Q: The target is an RnfC barrel sandwich hybrid domain-containing protein from a Bacillota bacterium.

Target sequence: MSPDGEGSKQQHGRQCEEGSRVVTVAVEATGGTRVRPGDRVRRGQDLGVAPDFGGRVVCPVSGTVEACGFDPARHVFEITIVADE

Starting minibinder: MDYKKIFKEKADRFPPEVKKEFIKFFESFLKFIEEQGDGNPDKIEEDFLKSMEALQKKLERRLRKKQ

Here is the predicted structure of the unmutated complex.
Amino acid sequence: MSPDGEGSKQQHGRQCEEGSRVVTVAVEATGGTRVRPGDRVRRGQDLGVAPDFGGRVVCPVSGTVEACGFDPARHVFEITIVADE
Amino acid sequence: MDYKKIFKEKADRFPPEVKKEFIKFFESFLKFIEEQGDGNPDKIEEDFLKSMEALQKKLERRLRKKQ
């Protein structure tokens, strides 16, 4: 989403003064996660199977994985990434 | 108790390809729990069962294509 820019150079996230952007990516849980909290990821990196077996999911940003969550109702893992910039 | 045993018995009700998907999920789920470290056992069980139901619904739609 293209939110209001304040403190960010070319990316927007939460209303943080640091300009950090947090992005959440969902992957189909059957395929598991390929990353762990603390891992570095790059834009274009293969993250796994798209929800509902819709193909492949690639990482939309370069950054660090902050957390991996589980959404049982949607049968997906949610990967939270703090973007570099 | 033994998610592994119960899960396996439920999966046997499905065709081999569908059973394979349940097994893959089970392995992914166990790895995720290990990685998380700690959690409420009751919540973990609830999440597991809810996700099993969700996966079943997704796969049932795919099975309807098989004629």

A: All the structures and binding outcomes here are computer predictions, not measurements.

Q: The first candidate mutates the binder with Phe25Leu, Phe32Leu, Leu55Arg and Arg62Glu. Phe25 on helix 2 touches target Ala29, Phe70 and His75, and Phe32 covers target Cys68, Gly69, Phe70 and Phe77. On helix 3, Leu55 and Arg62 meet target Phe53, with Leu55 also reaching His75. What's the verdict?

A: Unfavourable, with far weaker predicted binding and no reliable placement on the target. Shrinking aromatic side chains and putting charge into a hydrophobic contact could both contribute. The starting design remains the baseline.

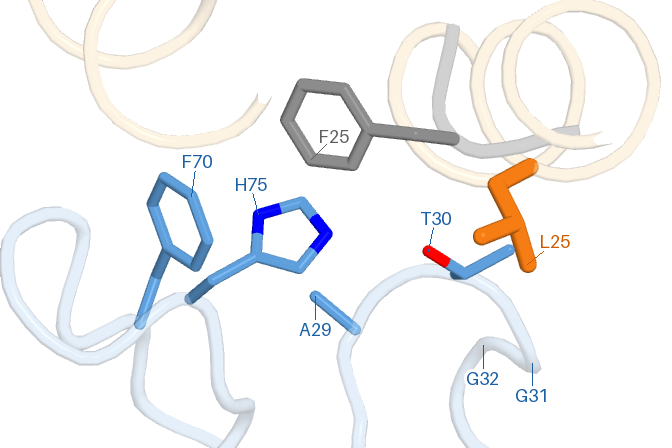
Phe25Leu is overlaid on the earlier pose near target Ala29, Phe70 and His75, with the old side chain gray, the new one orange and target residues blue. Each close-up shows one of several predicted models, with close polar atoms joined by dashes; a bond that most other predictions lack is treated as absent in the text.

Q: Ala11 on helix 1 has no lasting target contact, while Ser28 on helix 2 hydrogen-bonds to the target backbone at Thr30 and Gly32. Do Ala11Leu and Ser28Asn make a better or worse binder?

A: A better one, as predicted, and it becomes the baseline. Asn28 bonds to the backbone of target Thr30 and Gly31 and rests against Gly32. Its longer amide may suit that exposed backbone. Leu11 makes no steady contact, though an indirect contribution is possible.

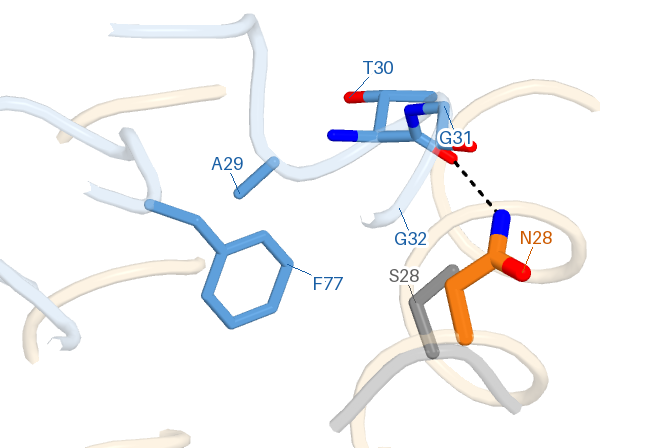
Ser28Asn is shown with target Thr30, Gly31 and Gly32.

Q: Phe25 now lies against target Ala29, Thr30, Phe70 and His75. If Phe25Gln and Asn28Ser, giving up that amide, were the only differences from the baseline, would binding stay the same?

A: No, it is predicted to decrease. Gln25 touches only target Thr30 and Gly31, and Ser28 has no steady partner. Binder Ala54 gains target Arg74, but Lys24 loses target Thr30, and Phe32 loses target Cys68 and Gly69. Helix 2 seems less well seated without the ring and the backbone bonds.

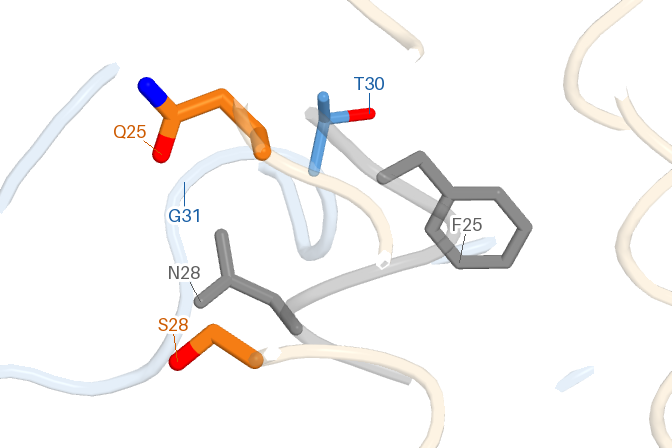
Phe25Gln and Asn28Ser appear near target Thr30 and Gly31, with the old binder overlaid on the new pose.

Q: On helix 3, Ser51 nestles against target Phe70 and Pro72 and hydrogen-bonds to His75. Ala54 only grazes target Pro72, Ala73 and His75. Would Ser51Ile with Ala54Val help or hurt?

A: Hurt, and badly, in the prediction, which finds no convincing complex. Isoleucine removes the hydroxyl and adds bulk at a close contact, a plausible cause, although this pair cannot separate the mutations.

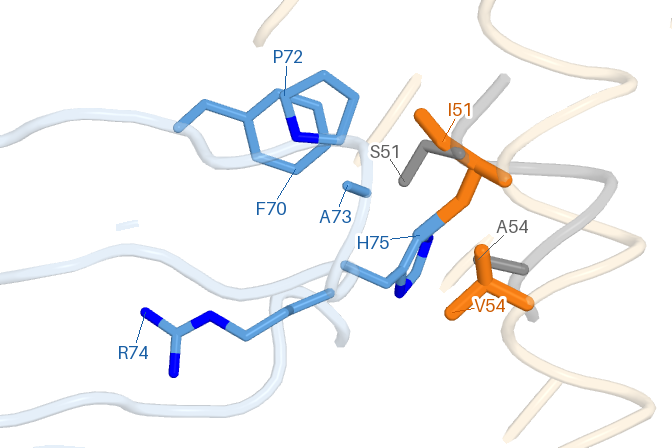
Ser51Ile and Ala54Val are shown beside target Phe70, Pro72, Ala73 and His75.

Q: Phe32 covers the target strand residues Cys68, Gly69, Phe70 and Phe77, and Lys50 on helix 3 leans on target loop residues Pro72 and Ala73. What's the verdict on Phe32Trp with Lys50Thr?

A: Neutral. Predicted binding is about the same, so the baseline stays. Thr50 keeps both loop contacts. Trp32 touches only target Phe70 and Phe77, and binder Glu35 no longer rests on target Arg36. The larger ring appears to be tolerated without adding coverage here.

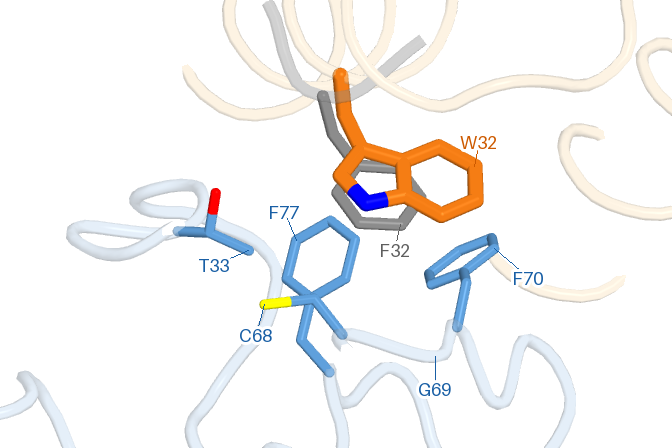
Phe32Trp is shown with target Cys68, Gly69, Phe70 and Phe77.

Q: Phe25Tyr alters the ring facing target Ala29, Thr30, Phe70 and His75, and Ser51Thr alters the serine bonded to target His75. Is that a better or worse binder?

A: A far worse one by prediction, with no dependable pose. Each mutation adds very little, a hydroxyl or a methyl, so at least one of these sites may have no room to spare.

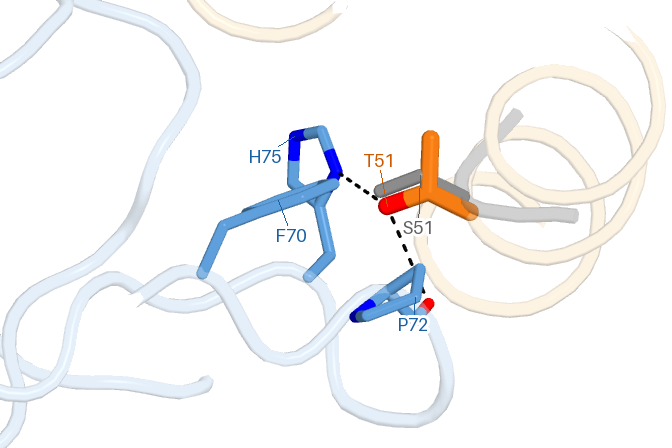
Ser51Thr is shown beside target Phe70, Pro72 and His75.

Q: Lys58 on helix 3 forms salt bridges with target Glu28 and Asp52 and bonds to the backbone of Arg74. With Lys58Met, plus Phe32Met at the patch around target Phe70 and Phe77, would binding stay the same?

A: No, it is expected to fall sharply, and the binder finds no clear position. Methionine supplies neither lysine's charge nor phenylalanine's flat face, and either loss could matter.

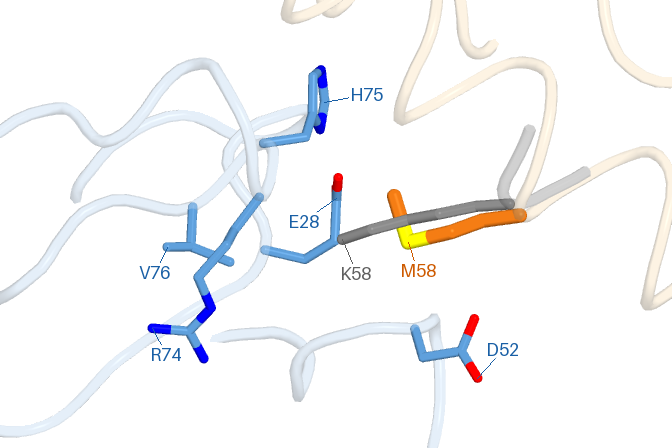
Lys58Met is shown near target Glu28, Asp52 and Arg74.

Q: Would Phe32Tyr and Arg62Leu help or hurt? The old residues touch the target's Cys68, Gly69, Phe70 and Phe77 patch and its Phe53, respectively.

A: Hurt, according to the prediction. Leu62 still meets target Phe53, but Tyr32 retains only Phe70. Binder Lys58 gains a bond to the backbone of target Pro51, while Ser51 loses its backbone bond to target His75. The added hydroxyl may sit poorly on this largely nonpolar patch.

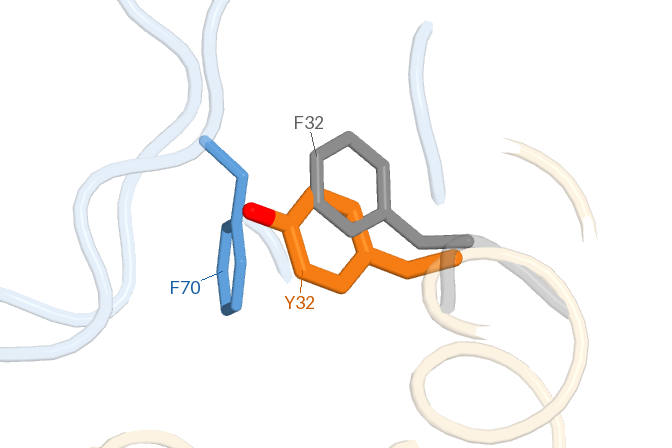
Phe32Tyr appears beside target Phe70, with the old binder overlaid on the new pose.

Q: Phe29 on helix 2 rests against target Phe70, and Lys50 against target Pro72 and Ala73. What's the verdict on Phe29Glu with Lys50Asp?

A: Strongly unfavourable, with much weaker predicted binding and no trustworthy arrangement. Both mutations put negative charge against nonpolar surface, which probably costs hydration without providing a partner.

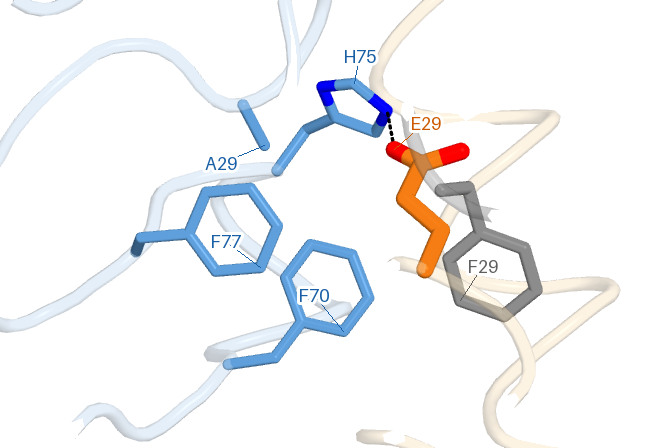
Phe29Glu is shown near target Ala29, Phe70, His75 and Phe77.

Q: Phe29Gln replaces that same ring against target Phe70, and Lys58Met replaces the lysine paired with target Glu28 and Asp52. Better or worse?

A: Far worse, as modelled, and the docking is unresolved. Both candidates carrying Met58 fare badly, which suggests the salt bridges matter, but losing the Phe29 ring could also explain this one.

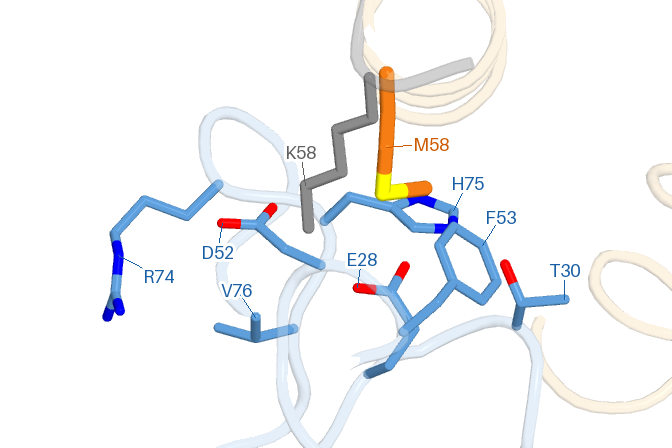
Lys58Met is overlaid on the earlier pose near target Glu28, Asp52 and Arg74.

Q: If Ser51Pro and Lys58Glu were the only differences, changing the partners of target His75 and of target Glu28 and Asp52, would binding hold steady?

A: No, predicted binding drops steeply, with no settled pose. Proline lacks the hydroxyl and can distort helix 3, while glutamate would likely repel the target's acidic pair.

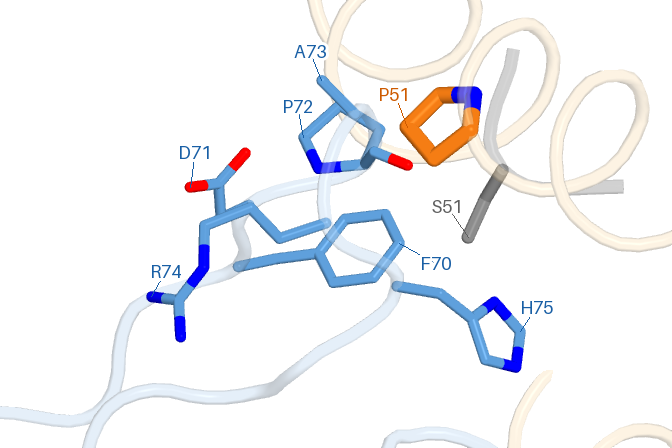
Ser51Pro is overlaid on the earlier pose beside target Phe70, Pro72 and His75.

Q: Lys24 on helix 2 touches target Thr30, and Phe29 touches target Phe70. Would Lys24His with Phe29Val help or hurt?

A: It is predicted to hurt. His24 only brushes target Thr30, and Val29 meets target Ala29 and Phe70. Binder Ile33 and Gln36 gain contact with target Phe70, Gln36 also bonding to its backbone, but Phe25 loses target Ala29, Thr30 and Phe70. The smaller valine may let helix 2 shift at Phe25's expense.

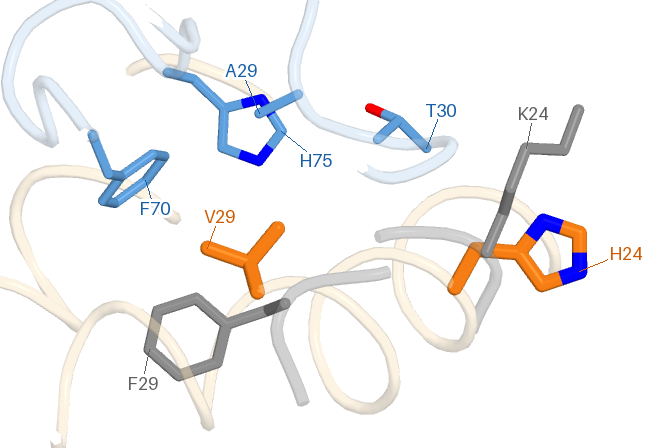
Phe29Val and Lys24His are shown with target Ala29, Thr30 and Phe70.

Q: Asn28 bonds to the target backbone at Thr30 and Gly31, Lys50 touches target Pro72 and Ala73, Leu55 touches target Phe53 and His75, and Lys58 pairs with target Glu28 and Asp52. What's the verdict on Asn28Tyr, Lys50Ile, Leu55Tyr and Lys58Arg together?

A: Very unfavourable. Predicted binding is far weaker, and no credible complex emerges. Arginine preserves the charge, so crowding from the larger side chains or loss of the Asn28 bonds is plausible, but no single mutation can be blamed.

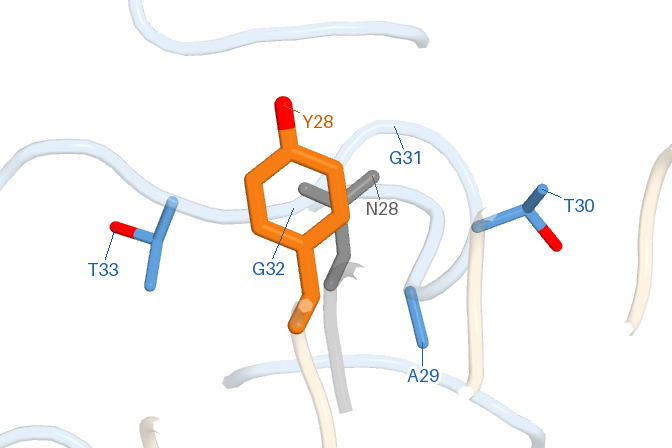
Asn28Tyr is shown beside target Thr30, Gly31 and Gly32.

Q: Lys24 touches target Thr30, Phe32 covers the patch around target Phe70, Ala54 skims target Pro72, Ala73 and His75, and Arg62 meets target Phe53. Do Lys24Arg, Phe32Trp, Ala54Val and Arg62Val give a better or worse binder?

A: A better one in the prediction, and all four enter the baseline. Trp32 covers target Cys68, Gly69, Phe70 and Phe77 and adds a hydrogen bond to the Cys68 backbone. Val54 sits firmly against target Ala73 and His75, Arg24 keeps target Thr30, and Val62 has no steady contact.

The new bond and fuller packing may explain the gain, though Trp32 brought none alongside Thr50, so context seems to matter. Val54's presence here also points to Ile51 as the likelier problem in their earlier pairing.

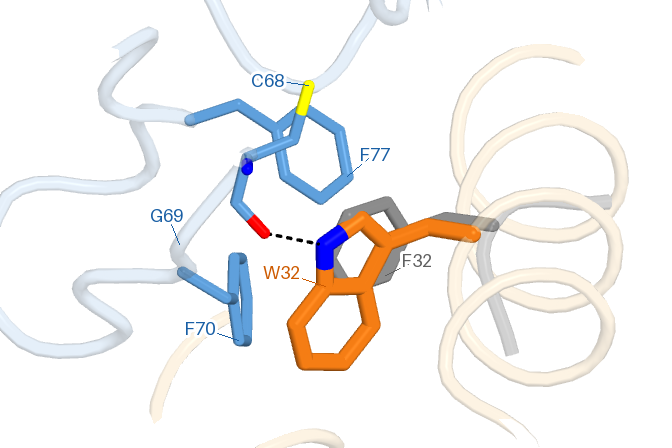
Phe32Trp is shown with target Cys68, Gly69, Phe70 and Phe77.

Q: Glu21 on helix 2 lightly brushes target Thr30 and Phe53, while Ser51 still fits against target Phe70, Pro72 and His75. With Glu21Lys and Ser51Leu, would binding stay the same?

A: No, it is predicted to decrease greatly, leaving the binder's position uncertain. Every candidate replacing Ser51 fares this way, suggesting a tight site that needs a small polar residue, though each also carries another mutation.

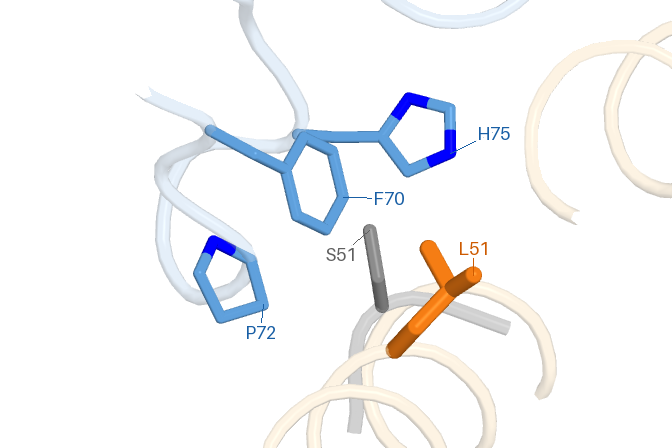
Ser51Leu is shown beside target Phe70, Pro72 and His75.

Q: Would Glu21Asp and Leu30Ala help or hurt? Glu21 makes only those glancing contacts with target Thr30 and Phe53, and Leu30, also on helix 2, has no regular target partner.

A: Help, by a large predicted margin, and both are kept. Asp21 just grazes target Thr30, and Ala30 has no steady contact, so the contacts do not explain the gain.

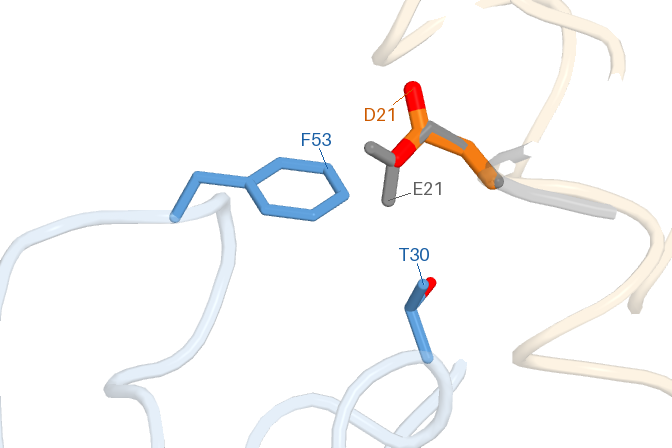
Glu21Asp is shown near target Thr30 and Phe53.

Q: Which design is best overall?

A: That last candidate, predicted to bind far better than the start and with a confidently modelled interface. It carries Ala11Leu, Glu21Asp, Lys24Arg, Ser28Asn, Leu30Ala, Phe32Trp, Ala54Val and Arg62Val.

Final sequence: MDYKKIFKEKLDRFPPEVKKDFIRFFENFAKWIEEQGDGNPDKIEEDFLKSMEVLQKKLERVLRKKQ

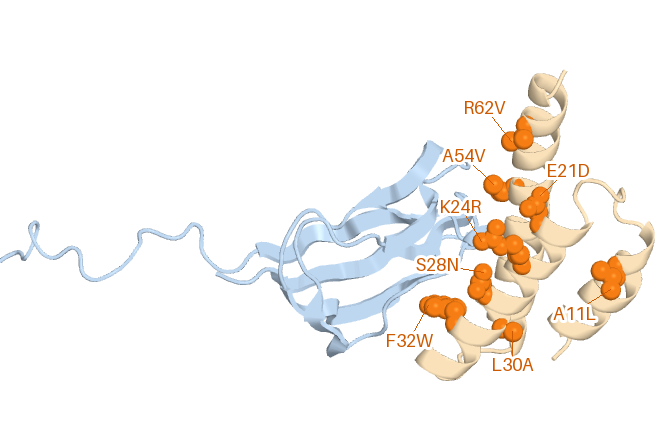
The final complex shows the target in pale blue and the binder in pale orange, with side chains that differ from the start as orange spheres.

Q: What does this target want from a binder?

A: The predictions favor aromatic cover around target Phe70 from helix 2: Phe25, Phe29 and either phenylalanine or tryptophan at 32, where tryptophan can also bond to the target's Cys68 backbone. Asn28 suits the exposed backbone near target Thr30.

On helix 3, they favor small, polar Ser51 beside target His75, hydrophobic Val54 and Leu55 against the region of target Ala73, His75 and Phe53, and Lys58 between target Glu28 and Asp52. In the final model, binder Leu59 also touches target Phe53, and Arg61 pairs with target Asp52.

Since the mutations come in groups, individual effects remain inferences. The predictions argue against smaller or more polar replacements for the aromatic residues, tyrosine at 25 or 32, extra bulk or proline at 51, charge against the nonpolar patches, and replacing Lys58.